Researcher: How does this antibody Fv sit on its target, a winged helix DNA-binding domain-containing protein from Hyphomicrobiales?

Target: MTSEKVPPSMSQTALSDKALSILTFAAYHSLVSGETVTRVVLDDGKGHKADSQGVSEMEEAGLLSPDGERGTLTDKGEDALGKVIEAIRSAAR

Starting design: VH: QVQLVQSGAEVKKPGASVKVSCKASGYTDTSPKIHWVRQAPGQGLEWMGYINLKNGKAKYNEKFRGKATMTSDTSASTAYMELSSLRSDDTAVYYCARGKGILVGFQYWGQGTTVTVSS VL: DIVMTQSPSTLSASVGDRVTITCKASQDVFMFVAWYQQKPGKAPKLLISDANKLQSGVPSRFSGSGSGTEFTLTISSLQPDDFATYFCQQDKHTVQTFGQGTKLEIK

Backbone model:
């Protein structure tokens, strides 16, 4: 009996915390600077290093174009960043 | 071999509009964005915004929101920028520019389109 | 907007001189800075990407350095072809900004 339901969007929306941390770091820098970033640092050589699985997930989702120690958000990635920033503002009122 | 070829110089009266084109050819770059940069006479460079040739999405420098409208014809690999309600201080050279891959800065520039607004 | 402030605004120098142009960002832009050369009537030409990465076809007398908020462009031995205006640019943010330019003139 195959009555189990699989939500149609579950596999499409499930970024890991490792991938979400990259968006969160981009949101942090956007809030600190007061303007939206399009470039991200993936390895600053001083303790911040994005997880390679998270970077791969962001790239596969079409959100990030990585290049070694850094990356560039795609238009889709910048849209996702904007939604993250909006959610933070909304939650904090 | 990448080329950005812009439409020719324009002379306009105040209140008119102008539409500048930028045709991209000769490459498949990973950056789909065509940026617009203006340079008033004797002045520096000022980023105006971009249009994404793949999805038609534009982003603007807020200073130019309402002045500039960026559009594209994706099938022709052509970006457009329309300037409305022209004033004399809109007189400038307008460049289109494009990055190479994810490198910082713009590797490729159009030849520039001079827009002159005079009464 | 991130303000990019260049100094000096005008620099007079002789062929053979070592010249340095400075660009200061109002906020941390990491290494996301480019340098351009522009000659009258022409589009800017990219010289340096990523603060210090020399572009193909650019003479090795050009070099860039810096990170964070302060960046320099150095020409180690000035040549006649180098008299031009130079701009820095940050592209860390979606809204990108250029320095106001440094005009390098023959003394």
């Amino acid at each position: 009996m195959t009555s189990e339901k699989v939500p149609p969007s579950m596999s499409q929306t499930a970024l890991s915390d490792k991938a979400l941390s990259i968006l969160t770091f981009a949101a942090y820098h956007s809030l600190v600077s007061g303007e939206t970033v399009t470039r991200v640092v993936l390895d600053d050589g001083k303790g911040h290093k994005a997880d390679s699985q998270g970077v791969s997930e962001m790239e596969e989702a079409g959100l990030l174009s990585p290049d070694g120690e850094r990356g560039t958000l795609t238009d889709k990635g910048e849209d996702a960043l904007g939604k993250v920033i909006e959610a933070i503002r909304s939650a904090a009122r | 071999q990448v080329q950005l070829v812009q439409s020719g110089a324009e002379v306009k009266k105040p209140g008119a509009s102008v539409k500048v084109s930028c045709k991209a050819s000769g490459y498949t770059d990973t950056s789909p964005k065509i940026h617009w940069v203006r340079q008033a006479p004797g002045q520096g460079l000022e980023w105006m915004g971009y249009i994404n040739l793949k999805n038609g999405k534009a982003k603007y420098n807020e200073k130019f929101r309402g002045k500039a409208t960026m559009t594209s014809d994706t099938s022709a690999s052509t970006a457009y920028m329309e300037l409305s309600s022209l004033r004399s201080d809109d007189t400038a050279v307008y460049y289109c520019a494009r990055g190479k891959g994810i490198l910082v800065g713009f590797q490729y520039w159009g030849q520039g389109t001079t827009v002159t607004v005079s009464s | 907007d991130i303000v990019m402030t260049q100094s000096p605004s005008t620099l007079s120098a002789s062929v053979g001189d070592r010249v340095t142009i400075t660009c200061k960002a109002s906020q941390d832009v990491f290494m996301f800075v480019a340098w351009y050369q522009q000659k009258p009537g022409k589009a800017p030409k990219l010289l340096i990407s990523d603060a210090n990465k020399l572009q193909s076809g650019v003479p090795s007398r050009f070099s860039g350095s810096g990170s964070g908020t302060e960046f320099t462009l150095t020409i180690s031995s000035l040549q006649p072809d180098d008299f031009a205006t130079y701009f820095c640019q940050q592209d860390k943010h979606t809204v990108q900004t250029f320095g106001q330019g440094t005009k390098l003139e023959i003394k």

Modeller: Every structure and outcome here comes from computational prediction, not from an assay. With each chain numbered sequentially, heavy K33, K57 and K59 form salt bridges with an acidic helix carrying target D75, E78 and D79. The CDR-H3 and CDR-L3 loops make backbone hydrogen bonds along target T36 to R39. Light F32 lies against target R39 and R70, which pair with light D91 and D50 respectively.

Researcher: What does heavy K57→R + light K92→F do?

Modeller: Predicted binding is much stronger, making this candidate the current lead. The arginine keeps the salt bridge to target D79 and adds a hydrogen bond to the backbone of target D75. The phenylalanine preserves the backbone pairing and extends its packing from target V37 to H29 and R39. Either mutation, or both, could be responsible.

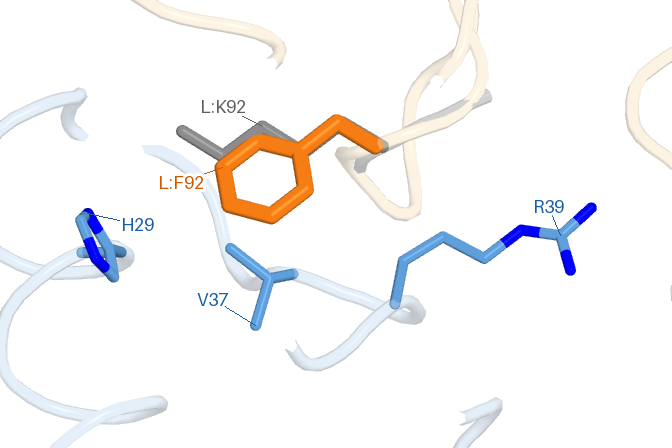
Light K92→F is shown with target H29, V37 and R39, the old side chain in gray, the new in orange and the target residues in blue. Here and below, any dashes link polar atoms that lie close in one sampled model; a bond that most other predictions lack is treated as absent in the text.

Researcher: What about light F32→V?

Modeller: Predicted affinity falls, so F32 stays. Valine still touches target R39 and R70, but probably covers their flat charged groups less well than an aromatic ring. Heavy L103 also loses its backbone hydrogen bond to target R39, although light D91 gains one.

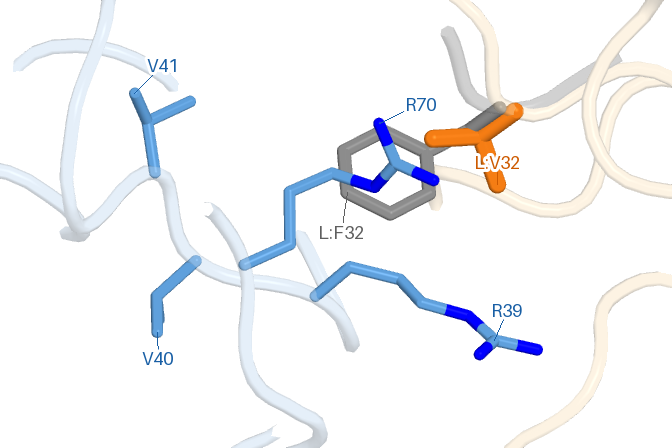
Light F32→V is shown with target R39, V40, V41 and R70.

Researcher: And light F92→E?

Modeller: It is predicted to be harmful and is dropped. Glutamate retains the backbone pairing and the contact with target V37, but no longer rests against target H29 or R39. A charged tip may be poorly suited to this partly nonpolar patch, even with an arginine nearby.

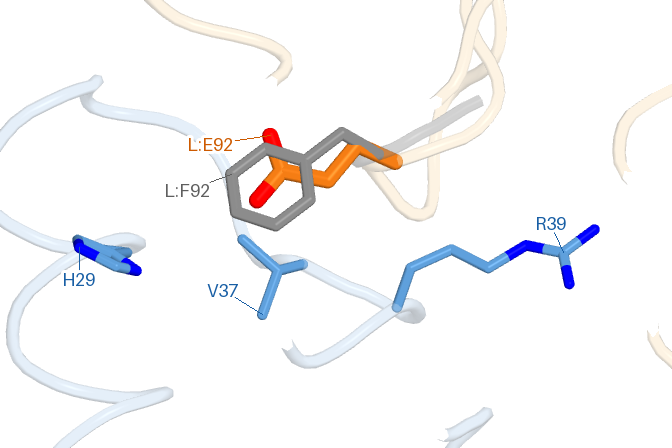
Light F92→E appears beside target H29, V37 and R39.

Researcher: How does heavy N55→V fare?

Modeller: Predicted binding is about the same, and the current lead stands. Valine cannot make asparagine's hydrogen bond to target D75 and only grazes it. That bond may be dispensable because heavy K33, Y50 and N52 also engage the aspartate.

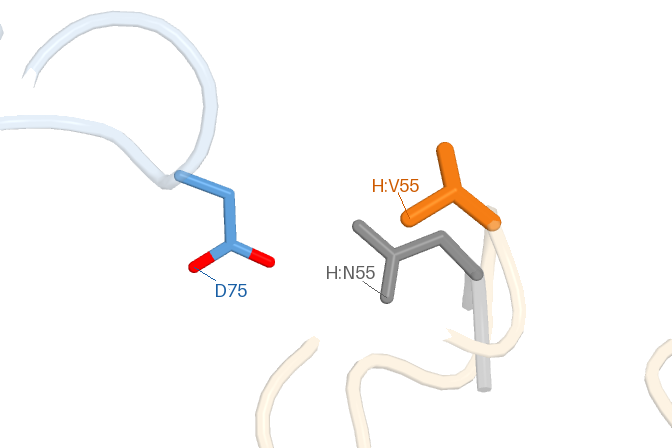
Heavy N55→V is drawn with target D75.

Researcher: What happens with light V95→Y?

Modeller: The mutation is predicted to be harmless, but brings no advantage and is not kept. Both side chains lie against target E35, so the larger ring finds no new partner.

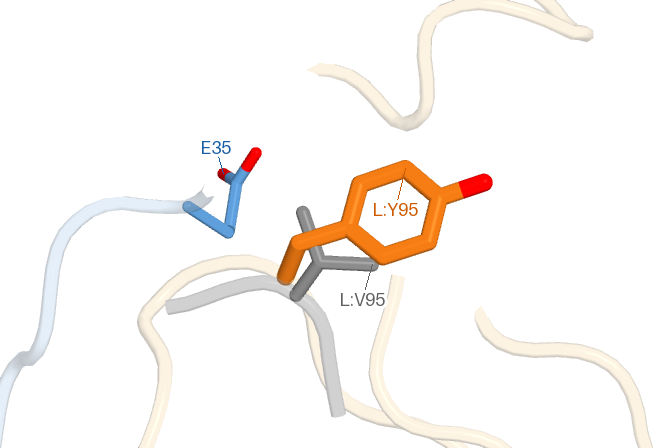
Light V95→Y is shown beside target E35.

Researcher: And light F92→Q?

Modeller: Predicted affinity holds steady, and F92 remains. Glutamine gives up target H29 but, unlike the similarly sized glutamate, stays against both target V37 and R39. This suggests that an uncharged side chain spanning those residues is enough, with or without a ring.

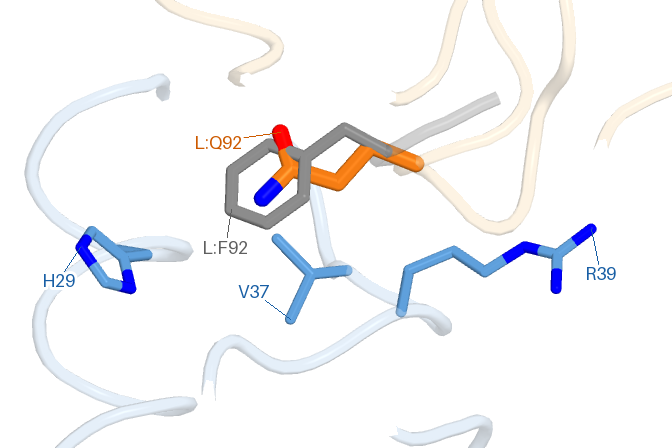
Light F92→Q appears with target H29, V37 and R39.

Researcher: What comes of heavy I102→N?

Modeller: Predicted affinity rises sharply, and this becomes the current lead. Isoleucine offers a backbone hydrogen bond to target R39 and contact with D67. Asparagine keeps both, adding hydrogen bonds to target S65 and T72 and a backbone bond to R70. Its amide can both donate and accept hydrogen bonds, which probably suits these polar strands better than a hydrocarbon does.

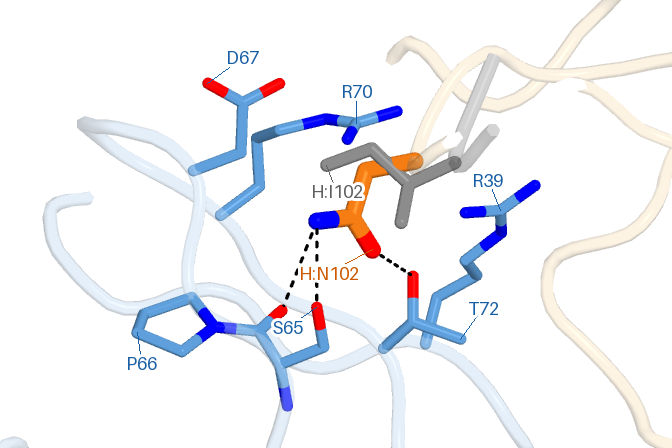
Heavy I102→N is shown among target R39, S65, P66, D67, R70 and T72.

Researcher: How about light F32→I?

Modeller: Predicted binding is weaker, so the mutation is left out. Isoleucine reaches target R39 and R70 as phenylalanine does, so the contacts alone do not explain the drop. Together with the valine result, it suggests that ring shape matters here beyond hydrophobicity.

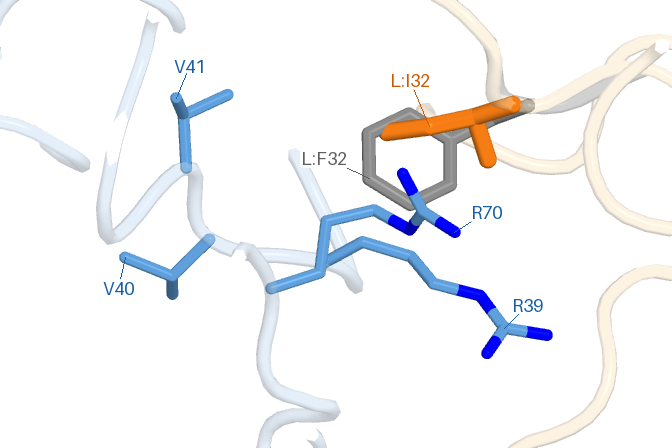
Light F32→I is drawn with target R39, V40, V41 and R70.

Researcher: What does heavy Y50→F + light F32→T + light D50→N give?

Modeller: Predicted affinity falls steeply, and none of these is kept. Without its hydroxyl, heavy F50 cannot hydrogen bond to target D75, and heavy K33 loses its salt bridge there too. Target R70 loses its packing with light 32, its salt bridge with light 50 and its backbone bond with heavy N102. Stripping partners from these charged residues is a plausible cause, though each mutation's share is unknown.

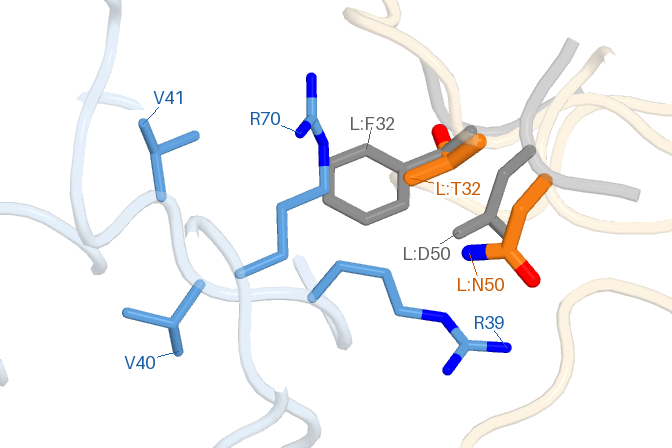
Light F32→T + light D50→N is shown with target R39, V40, V41 and R70.

Researcher: And light F92→Y?

Modeller: This is predicted to be neutral, leaving the current lead in place. Like glutamine, tyrosine loses target H29 while keeping V37, R39 and the backbone pairing, which again suggests that the histidine contact is optional for this position.

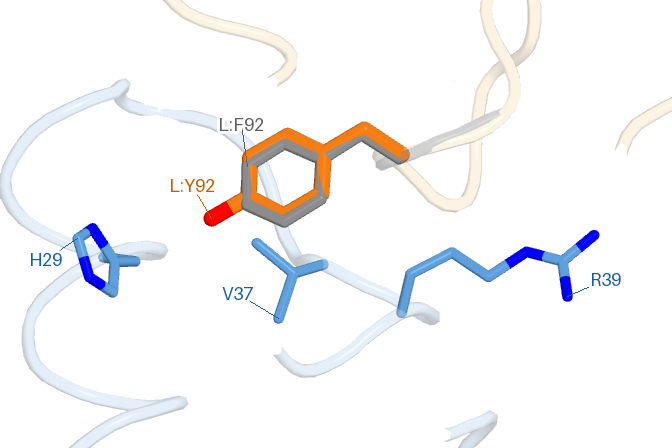
Light F92→Y appears beside target H29, V37 and R39.

Researcher: What about heavy L103→Q + light Q27→Y + light H93→T?

Modeller: The combination is predicted to be helpful and becomes the current lead. Light Y27 trades a hydrogen bond to the backbone of target S33 for one to H29, and spreads across H29, V32 and S33. Light T93 lets go of target S33 but touches T36 as well as E35 and V37. Heavy Q103 keeps leucine's backbone bond to target R39. Broader coverage of the helix may help, but no candidate isolates it.

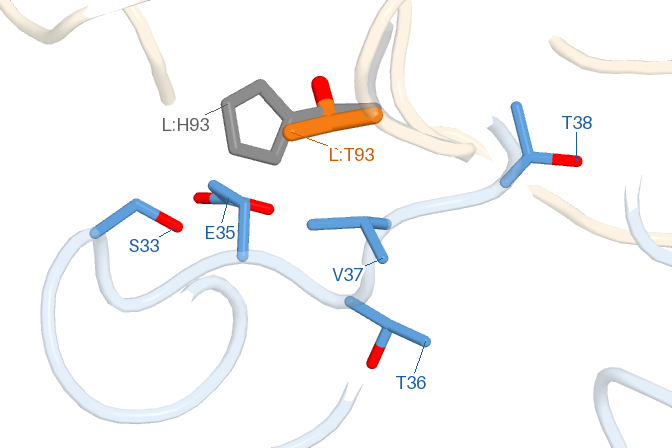
Light H93→T is shown with target S33, E35, T36, V37 and T38.

Researcher: How does heavy N55→S + heavy R57→K + light T94→V compare?

Modeller: Predicted binding hardly moves, so the current lead stays. Heavy S55 and K57 lose the hydrogen bonds to target D75, though lysine preserves the salt bridge to D79. Light V94 keeps its backbone pairing with target T36 and replaces threonine's other hydrogen bonds with packing against target T36, T38 and E78. Heavy Y50 gains a bond to target E78, so losses and gains may cancel.

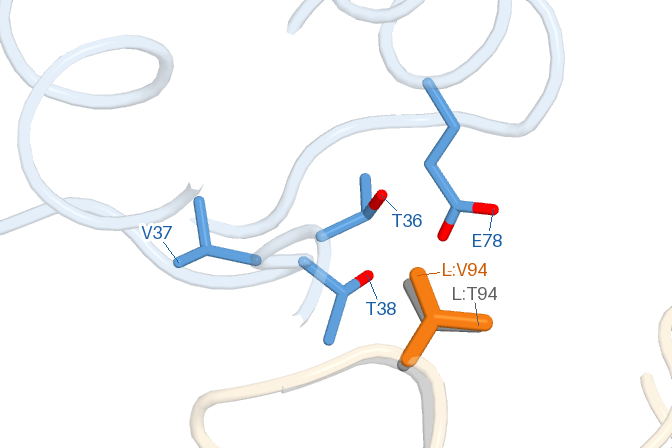
Light T94→V is drawn with target T36, V37, T38 and E78.

Researcher: And heavy N55→S + heavy Q107→L?

Modeller: The pair is predicted to be harmless, without earning a place in the current lead. Serine gives up the hydrogen bond to target D75, as valine does, and neither residue at heavy 107 makes lasting contact with the target.

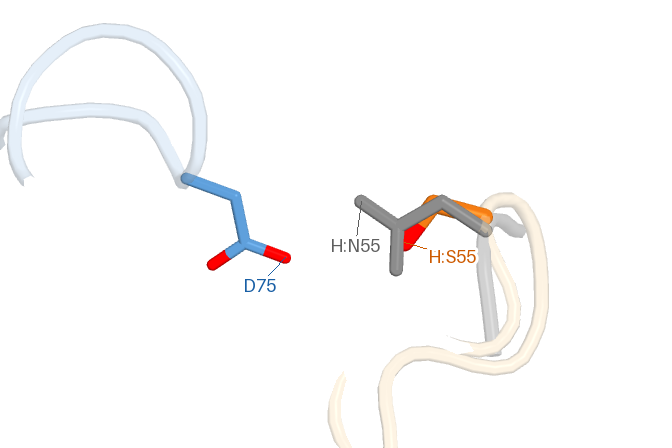
Heavy N55→S is shown beside target D75.

Researcher: What happens with heavy N102→E + light F92→V?

Modeller: Predicted binding is weaker, and both are set aside. Glutamate still hydrogen bonds to target S65 and T72, but loses the backbone-mediated bonds with S65 and R70 and puts negative charge near D67. Valine keeps target R39 but falls short of H29 and V37. Either mutation could account for the decline.

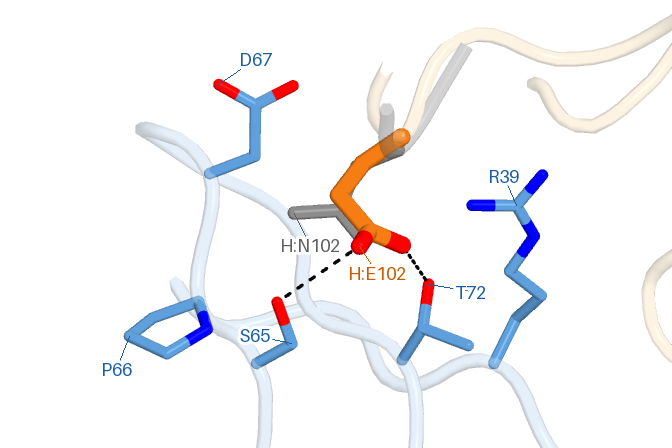
Heavy N102→E appears among target R39, S65, P66, D67 and T72.

Researcher: And light F30→T?

Modeller: Predicted affinity falls, so F30 is retained. The ring spans target F25, H29 and V41, whereas threonine reaches only V41, and light Y27 also stops resting against target H29. The small side chain probably leaves this patch too exposed.

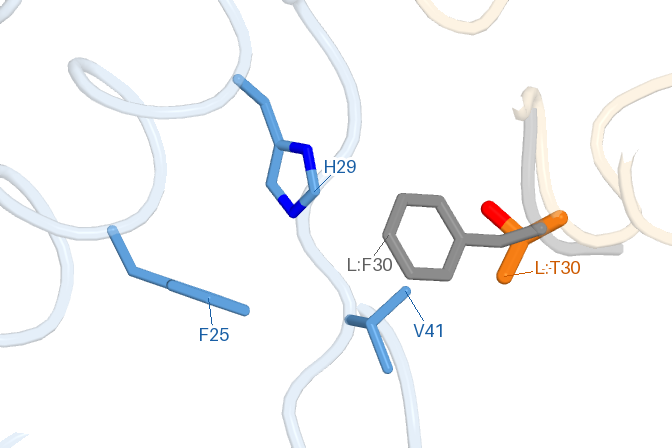
Light F30→T is shown with target F25, H29 and V41.

Researcher: Which candidate ranks highest overall?

Modeller: The one carrying heavy K57→R + I102→N + L103→Q and light Q27→Y + K92→F + H93→T. Its predicted binding is far stronger than the starting design's, and its interface is modelled with confidence.

Final design: VH: QVQLVQSGAEVKKPGASVKVSCKASGYTDTSPKIHWVRQAPGQGLEWMGYINLKNGRAKYNEKFRGKATMTSDTSASTAYMELSSLRSDDTAVYYCARGKGNQVGFQYWGQGTTVTVSS VL: DIVMTQSPSTLSASVGDRVTITCKASYDVFMFVAWYQQKPGKAPKLLISDANKLQSGVPSRFSGSGSGTEFTLTISSLQPDDFATYFCQQDFTTVQTFGQGTKLEIK

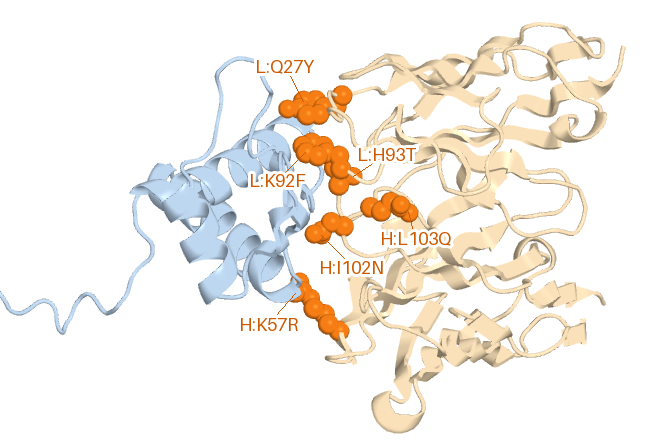
The whole final complex shows the target in pale blue and the binder in pale orange, with side chains that differ from the start as orange spheres.

Researcher: What does this target want from a binder?

Modeller: The predictions favor a small neutral amide at heavy 102, hydrogen bonding to target S65 and T72. They also favor aromatic rings at light 30, against target F25, H29 and V41, and at light 32, against target R39 and R70. Light 92 does well with phenylalanine, tyrosine or glutamine, all uncharged and able to span target V37 and R39. Light Y27 and heavy R57 fit well, though their support comes only from combined mutations.

Around these, the favored design keeps the backbone bonds along target T36 to R39, light D50 and D91 opposite the target's arginines, and heavy Y50 with basic heavy 33, 57 and 59 facing the acidic helix. Heavy 55 and light 95 tolerate the changes tried. The predictions argue against swapping the rings at light 30 or 32 for smaller branched side chains, placing glutamate at light 92, or removing partners of target R70 and D75 together.